# Mutating a minibinder against CheD

The target was the probable chemoreceptor glutamine deamidase CheD, from bacteria.

Target sequence: MSTGTQLLVGMADIKVAKGPATFTCLGLGSCIGLVAFDEQADVWGMVHIMLPEAFKDKPVDKVGKFANTGIPAMIAEMEKLGANPSRMVMALAGGAQVFKFGSAASSRLDVGARNAEATLEILRGMRAKISAQDTGGSSGRTMIVKSDTGVVTVRTVHGGETELCCLRRGRRSVAA

Starting binder sequence: DDERRRFRASLLFQGLFDARYLREQSDDPAARRFFDGIYRALKRRLRRDFGGDPDYYERIIRQ

Backbone model:
């Protein structure tokens, strides 16, 4: 397997890796891109969450589709590579309201906000360490994670790129 | 360019799935019809804007 693998994390996908990779969630509207990293194990995971919660009485066709099924599944895949949930640090982006389905007053129609809320609730229940969050608004985003540097970047619909955070505790050297 | 097209398609698909999710959460027949109308409108827009390439939809959803 070549180093520096490009991993497209499409809607409802879960990708995990040990060693160099670039993870990309292209075009996050209401979806949430969630990245997790265990620095001691050098294990990365990313999930592209589409919806807040699976329906109890319906089968789940892709576990990554929902926050409540996708987050545990991503963590389980990372554990298979030697990660430990208690060491993981996380970052998330997305959860925008790109389409308004009714009057602006109805927050229940904002699936993006509900995705962010559901994701954060699950992470808090796990006592997960959240290093950064770029959620809400009305603009689509692309979330890019470079495992070799630990840098998480968000690119907006207008093409600007911003470093959201760096998940490696050993900082990149920055001139002081 | 191709990345911008995939970006826009991704946003429309997310809207489509959001509308379906809201429909499935609703017990009120009028609300269900409303969300179904939005779903159908977004599906037509996806077809109009990206429907000359059937593999494009398959690539976005299934890959």
């Amino acid at each position: 397997m070549s180093t520096g693998t490009q991993l497209l994390v499409g809607m409802a996908d879960i990708k995990v890796a040990k060693g160099p990779a670039t993870f990309t969630c292209l075009g996050l509207g209401s979806c949430i891109g969630l990245v997790a990293f265990d620095e001691q194990a050098d294990v990365w995971g990313m999930v592209h969450i589409m919806l807040p919660e699976a329906f109890k009485d319906k089968p789940v066709d892709k576990v990554g589709k929902f926050a409540n099924t996708g987050i545990p599944a991503m963590i389980a895949e990372m554990e298979k590579l030697g990660a430990n949930p208690s060491r993981m640090v996380m970052a998330l982006a997305g959860g925008a309201q790109v389409f308004k389905f009714g009057s602006a007053a109805s927050s229940r129609l904002d699936v993006g906000a509900r995705n962010a809320e559901a994701t954060l609730e699950i992470l808090r229940g796990m006592r997960a360490k959240i290093s950064a969050q770029d959620t809400g608004g009305s603009s689509g985003r692309t979330m890019i994670v470079k495992s070799d540097t630990g840098v998480v970047t968000v690119r907006t619909v207008h093409g600007g790129e911003t470093e959201l955070c760096c998940l490696r505790r050993g900082r990149r050297s920055v001139a002081a | 360019d191709d990345e911008r097209r995939r970006f826009r398609a991704s946003l429309l698909f997310q809207g489509l799935f959001d509308a379906r999710y809201l429909r499935e959460q609703s017990d009120d027949p009028a609300a269900r019809r409303f969300f179904d109308g939005i779903y159908r409108a977004l599906k037509r827009r996806l077809r109009r804007d990206f429907g000359g390439d059937p593999d494009y939809y398959e690539r976005i959803i299934r890959q």

All structures and binding effects described here were predicted by computer, and none was measured.

## Helix 1 and its target partners

Variant 1 combined Phe13Leu, Asp18Met and Ile60Met. In the starting binder, the first parent, Phe13 lay against target Met11, Asp18 hydrogen-bonded to target Ser30 beside Phe101 and Val111, and Ile60 in helix 3 had no stable contact. The variant scored below the parent and was dropped. Leu13 still reached target Met11 and Met60 grazed Lys65, while Met18 added target Phe99 but lost the Ser30 bond. Losing that polar pairing may have been the cost, although no mutation was isolated.

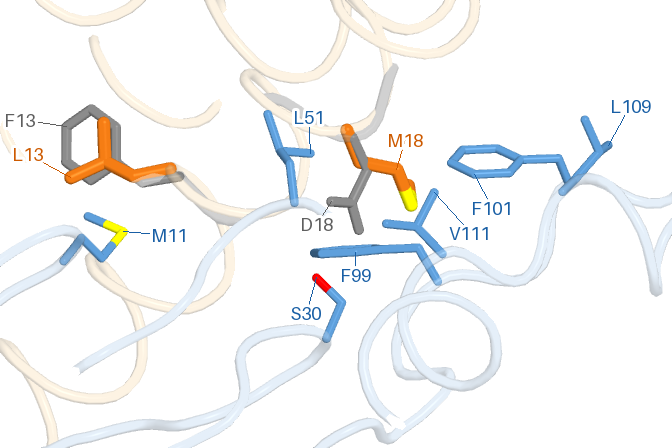
Asp18Met and Phe13Leu near target Met11, Ser30, Phe99, Phe101 and Val111, with old side chains gray, new ones orange and target residues blue. The close-ups each come from a single predicted structure, whose polar contacts are dashed; only those that persist from model to model count as bonds in the text.

Variant 2 carried Leu11Phe, Phe17Ala and Tyr21Phe. Binder Leu11 had touched target Val98, and Phe17 target Met50. Tyr21 had rested on target Leu51, Pro52 and Phe55 while hydrogen-bonding to the Glu53 backbone. The set was predicted to be strongly deleterious. Phe11 and Phe21 both reached additional target residues, but Phe21 lacked the hydroxyl for the backbone bond, and Ala17 only brushed the surface. The added aromatic contact apparently could not offset what was lost or disturbed.

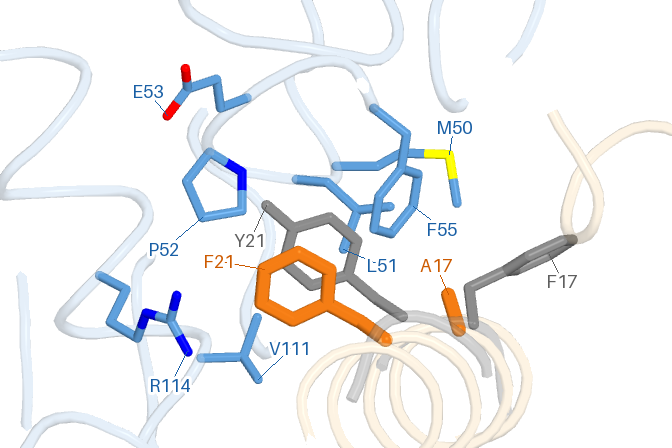
Tyr21Phe and Phe17Ala beside target Met50, Leu51, Pro52, Glu53 and Phe55.

Variant 3 was Gln14Tyr alone. The binder's glutamine had hydrogen-bonded to the target backbone at Gly27, Gly29, Ser30 and Cys31. This variant scored far below the parent. It gave no reliable bound structure, so its contacts could not be read. A bulky ring probably could not fit where the slim amide had paired with the backbone.

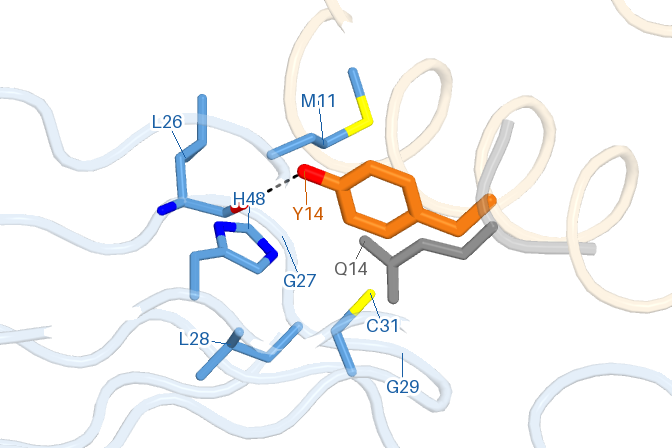
Gln14Tyr with target Leu26, Gly27, Leu28, Gly29 and Cys31.

In variant 4, Gln25Glu changed a binder residue that leaned on target Phe55 and hydrogen-bonded to Arg114. The mutation was predicted to be beneficial, and this variant became the parent. Glu25 kept the Phe55 contact and formed salt bridges with target Arg108 and Arg114. Glutamate has nearly the shape of glutamine, so it likely added a complementary charge without disturbing the fit.

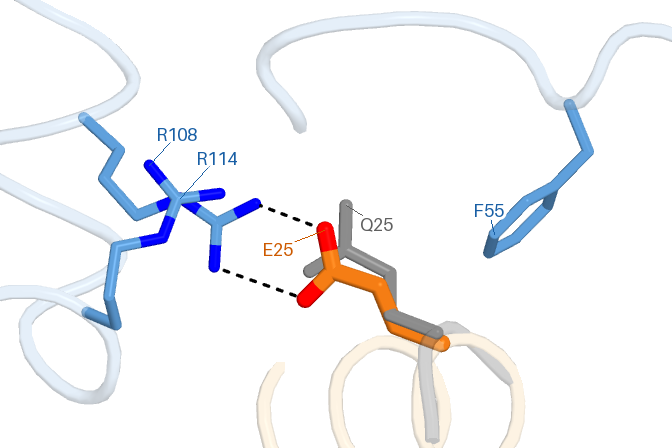
Gln25Glu beside target Phe55, Arg108 and Arg114.

Variant 5 introduced Phe13Ile where the binder's ring met target Met11. The effect was predicted to be neutral, and the parent stayed. Ile13 also met Met11, suggesting that a branched aliphatic group could serve as well as a ring.

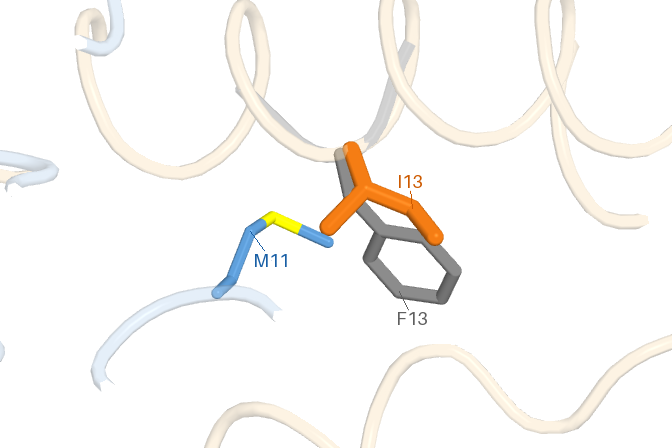
Phe13Ile next to target Met11.

## Helix 2 at target Phe101

Variant 6, Ile38Ala, shortened a helix 2 side chain that lay on target Phe101. It scored about level with the parent and was not kept. Ala38 still touched the ring, and binder Ala19 and Leu42 settled against it, perhaps compensating for the missing bulk.

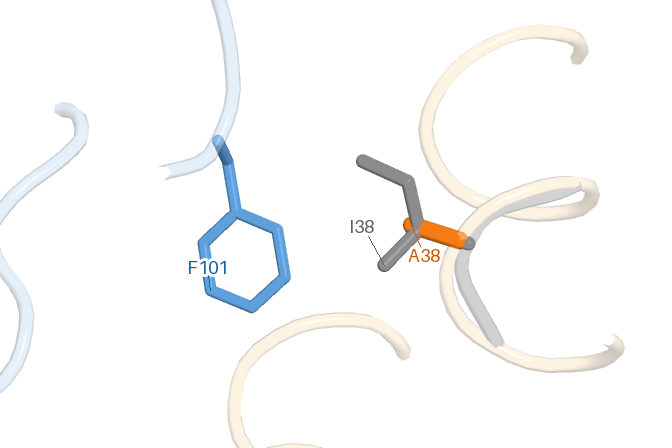
Ile38Ala next to target Phe101.

## Around the target's Gly27 to Cys31 loop and Met50

Variant 7 joined Phe13Ile, Gln14Asn and Ile60Val. Binder Phe13 had contacted target Met11, Gln14 had bonded to the backbone of the target loop, and Ile60 had grazed target Met11 and Lys62. The combination was predicted to be tolerated, without a gain, and was not adopted. Ile13 retained its partner and Val60 made no stable contact. Asn14 lost the bond to target Gly27 but held those to Gly29, Ser30 and Cys31, so a shorter amide seemed sufficient.

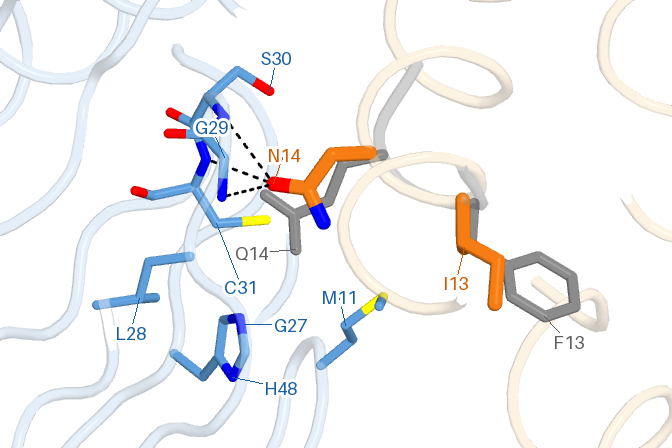
Gln14Asn and Phe13Ile with target Met11 and the loop from Gly27 to Cys31.

Variant 8 made Phe17Ala alone, removing the binder ring that lay on target Met50. It was expected neither to help nor to hurt, and the parent stood. Ala17 only skimmed target Met50 and Leu51, while the backbone of binder Ile60 gained a hydrogen bond to target Lys65. The ring seemed dispensable, which pointed to Leu11Phe, Tyr21Phe or the combination as the trouble in variant 2.

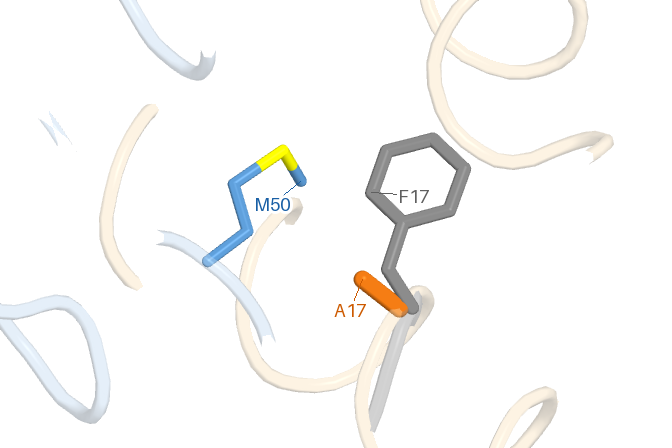
Phe17Ala next to target Met50.

Variant 9 comprised Arg6Met, Gln14Met and Tyr56Gly. In the parent, Arg6 lightly touched target Leu26, Gln14 bonded to the target loop, and Tyr56 in helix 3 rested on target Met11. Together they were predicted to be severely damaging. Met6 lay against Leu26, but Gly56 lost contact. Met14 touched target Met11, Cys31 and Met50 without any hydrogen bonds, and binder Ser10 lost its bond to target Gly27. This fitted a need for an amide at position 14, though glycine might also have destabilized helix 3.

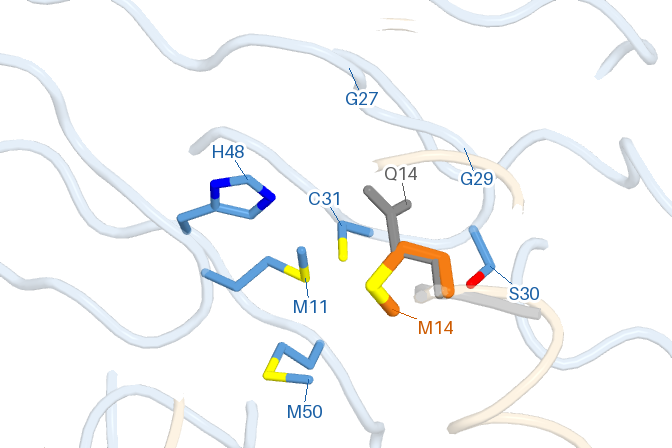
Gln14Met among target Met11, Gly27, Gly29, Ser30, Cys31 and Met50.

## The binder's C-terminal region and the helical face

Variant 10 placed a charge in helix 3 with Ile60Glu, where isoleucine had brushed target Met11 and Lys62. The prediction was neutral, and the mutation was set aside. Glu60 only grazed Lys62 and formed no salt bridge, so the opposite charges were probably too loosely paired to matter.

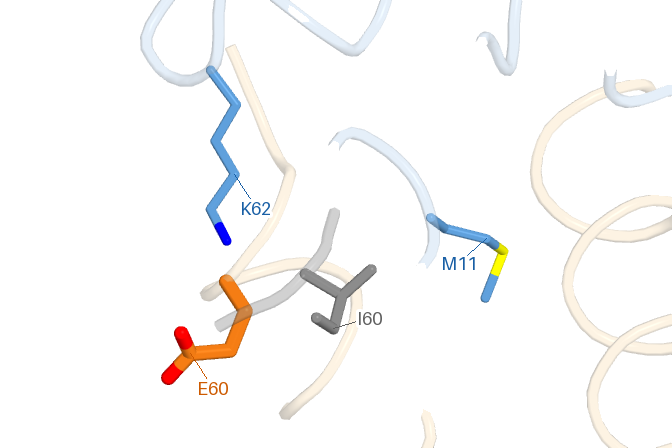
Ile60Glu near target Met11 and Lys62.

Variant 11 made Ala19Tyr, Leu22Ile and Glu24Ile in helix 1. Ala19 had just reached target Phe101, Leu22 had nestled against target Phe101, Leu109 and Val111, and Glu24 had touched target Phe55 and formed a salt bridge with Lys58. These mutations were expected to hurt and were discarded. Tyr19 now lay on Phe101, but binder positions 18, 22 and 34 lost that ring, and Ile24 gave up the salt bridge. Either the rearranged packing or the missing charge could have been responsible.

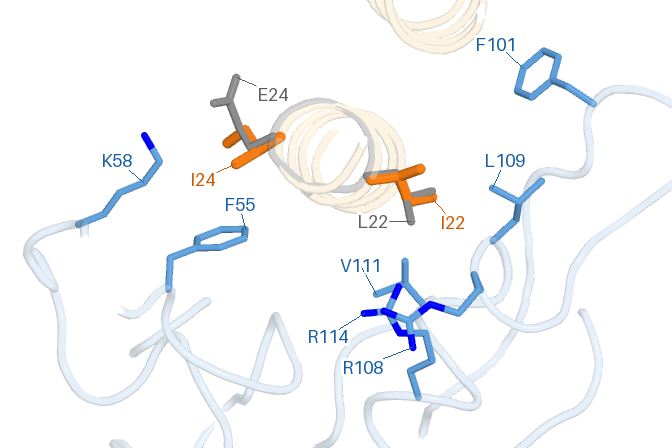
Leu22Ile and Glu24Ile with target Phe55, Lys58, Phe101, Leu109 and Val111.

Variant 12, Ile61Phe, enlarged a residue in the binder's tail that had no persistent target contact. It scored on a par with the parent and was not retained. Phe61 reached target Met11, Ala12 and Met50, and its backbone bonded to Lys65. These new contacts did not explain the unchanged outcome.

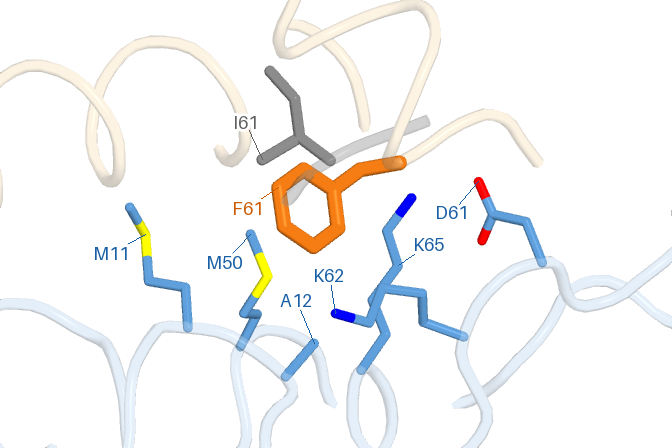
Ile61Phe near target Met11, Ala12, Met50 and Lys65.

Variant 13 shortened three binder side chains through Gln14Asn, Phe17Ala and Glu24Asp. The originals had engaged the target's Gly27 to Cys31 backbone, Met50, and Phe55 and Lys58, respectively. The set was predicted to be tolerated but brought no advantage, so the parent remained. Ala17 made only slight contact, while Asn14 kept most of the backbone bonds and Asp24 kept the salt bridge. At positions 14 and 24, the functional group seemed to matter more than its reach.

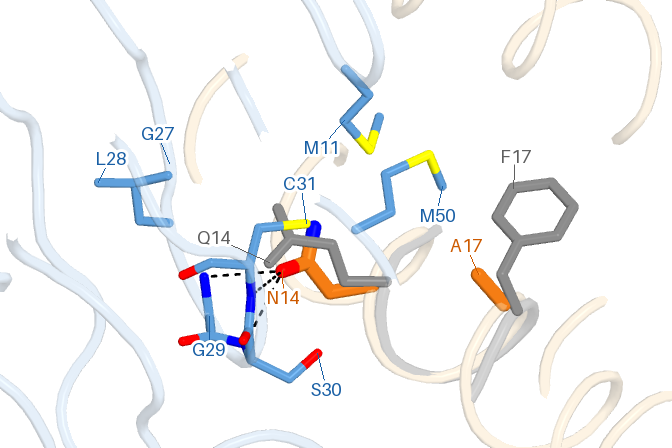
Gln14Asn and Phe17Ala with target Met50 and the loop from Gly27 to Cys31.

Variant 14 altered the binder's last residue with Gln63Asn. The glutamine had hydrogen-bonded to target Lys65. The change was predicted to be neutral and was not carried forward. Asn63 had no stable partner, suggesting that the bond from this probably mobile end was worth little.

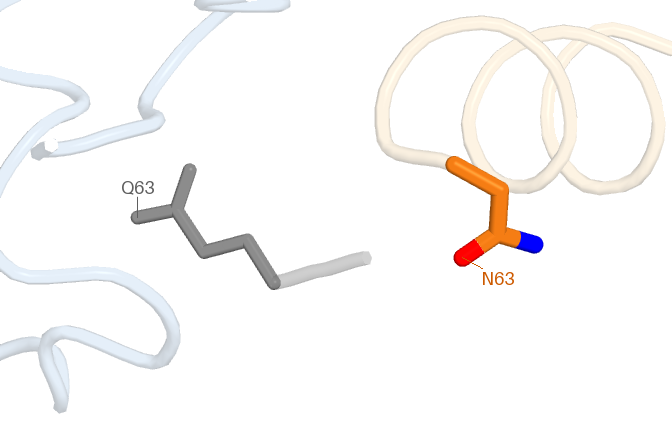
Gln63Asn, with the old binder overlaid on the new pose and no target residue near enough to draw.

In variant 15, Arg59Gln removed a charge from a helix 3 position with no lasting target contact. It scored much like the parent, which was kept. Gln59 also stayed clear of the target, consistent with a position outside the interface.

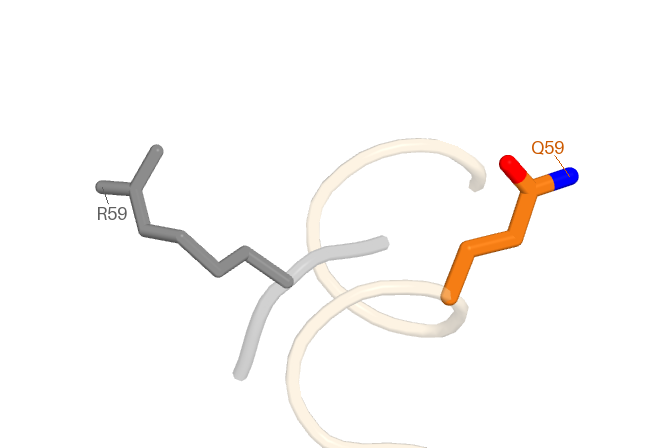
Arg59Gln, with the old binder superimposed on the new pose and no target residue within drawing range.

Variant 16 brought together Phe13Trp, Phe35Tyr and Arg62Phe. Binder Phe13 had touched target Met11, Phe35 in helix 2 had touched target Leu109, and Arg62 in the tail had formed a salt bridge with target Asp61. The net effect was predicted to be neutral, and none was kept. Trp13 and Tyr35 held the same partners, while Phe62 exchanged the salt bridge for contact with target Met11 and Met50. That may have been an even trade, or neither interaction mattered much.

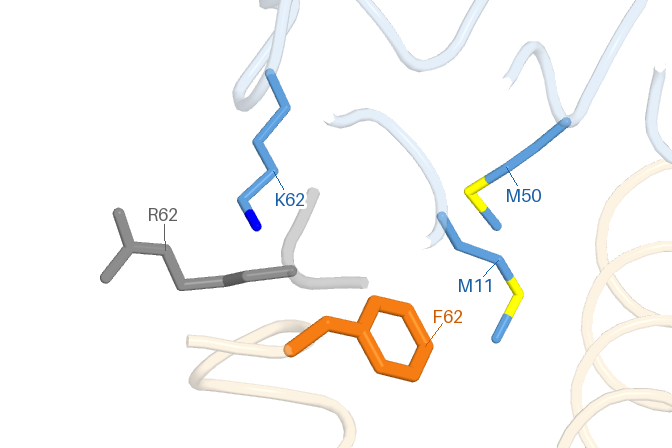
Arg62Phe near target Met11, Met50 and Lys62, with the old binder overlaid on the new pose.

Variant 17 combined Phe13Ile, Leu42Phe and Gln63Asn. Binder Phe13 had rested on target Met11, Leu42 in helix 2 had only skimmed target Phe99 and Phe101, and Gln63 had bonded to target Lys65. The variant scored above the parent and replaced it, carrying all three mutations forward. Ile13 stayed on Met11, Phe42 packed against both target rings, and Asn63 made a backbone-to-backbone hydrogen bond with target Asp61. Since Phe13Ile and Gln63Asn had each been neutral alone, fuller aromatic packing by Phe42 was a plausible reason. Leu42Phe was never tried alone, however, so a joint effect remained possible.

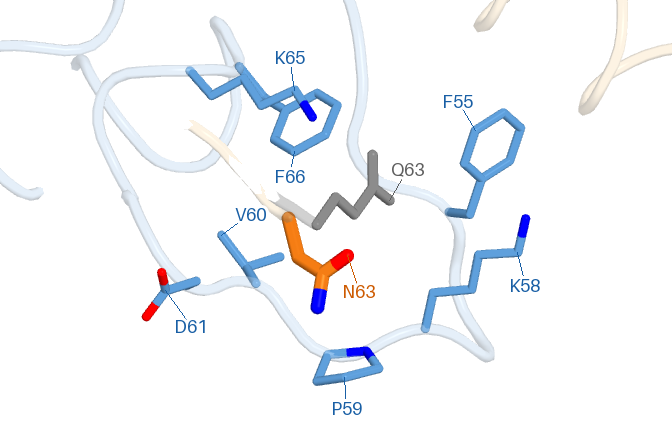
Gln63Asn near target Lys58, Pro59, Val60, Asp61 and Lys65.

Variant 18 applied Glu24Asp to the new parent, whose glutamate touched target Phe55 and paired with Lys58. It was predicted to be tolerated, with no gain, and was not adopted. Asp24 preserved both interactions, as in variant 13, so either acid appeared able to reach the lysine.

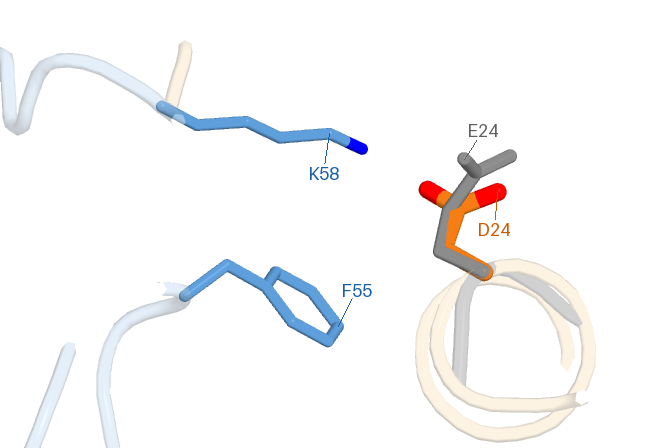
Glu24Asp beside target Phe55 and Lys58.

## The whole interface

The best design was variant 17, which carried Phe13Ile, Gln25Glu, Leu42Phe and Gln63Asn. It scored far above the starting binder, and its interface was predicted with confidence.

Final binder sequence: DDERRRFRASLLIQGLFDARYLREESDDPAARRFFDGIYRAFKRRLRRDFGGDPDYYERIIRN

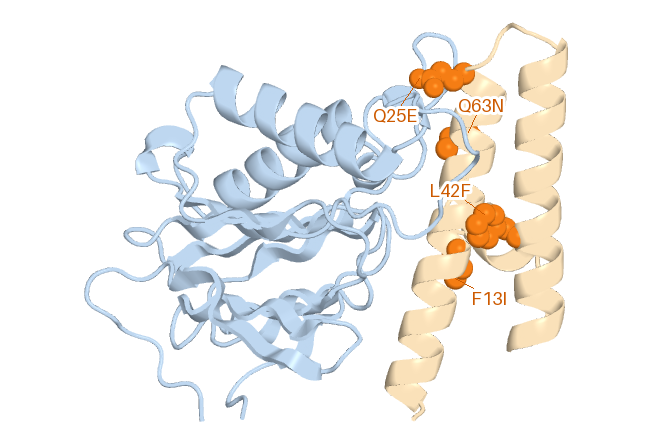
The final complex, with the target pale blue, the binder pale orange and side chains that differ from the start as orange spheres.

Against CheD, the predictions favored an interface carried by helix 1, with an amide at binder position 14, glutamine or asparagine, bonding to the backbone of the target's Gly27 to Cys31 loop. They favored glutamate at 25 facing target Arg108 and Arg114, and accepted either acid at 24 facing Lys58. Around target Phe99, Phe101 and Leu109, the best model placed hydrophobic side chains, including binder Leu22, Phe34, Phe35 and Phe42. Support for Phe42, and for keeping binder Leu11, Asp18, Tyr21 and Leu22, came only from combined mutations.

Binder position 13 accepted several hydrophobic shapes, 17 and 38 tolerated alanine, and single mutations from 59 onward made little predicted difference. The predictions argued mainly against tyrosine at 14, and against combinations that traded the hydrogen bonds or salt bridge at 14, 18, 21 or 24 for nonpolar contact.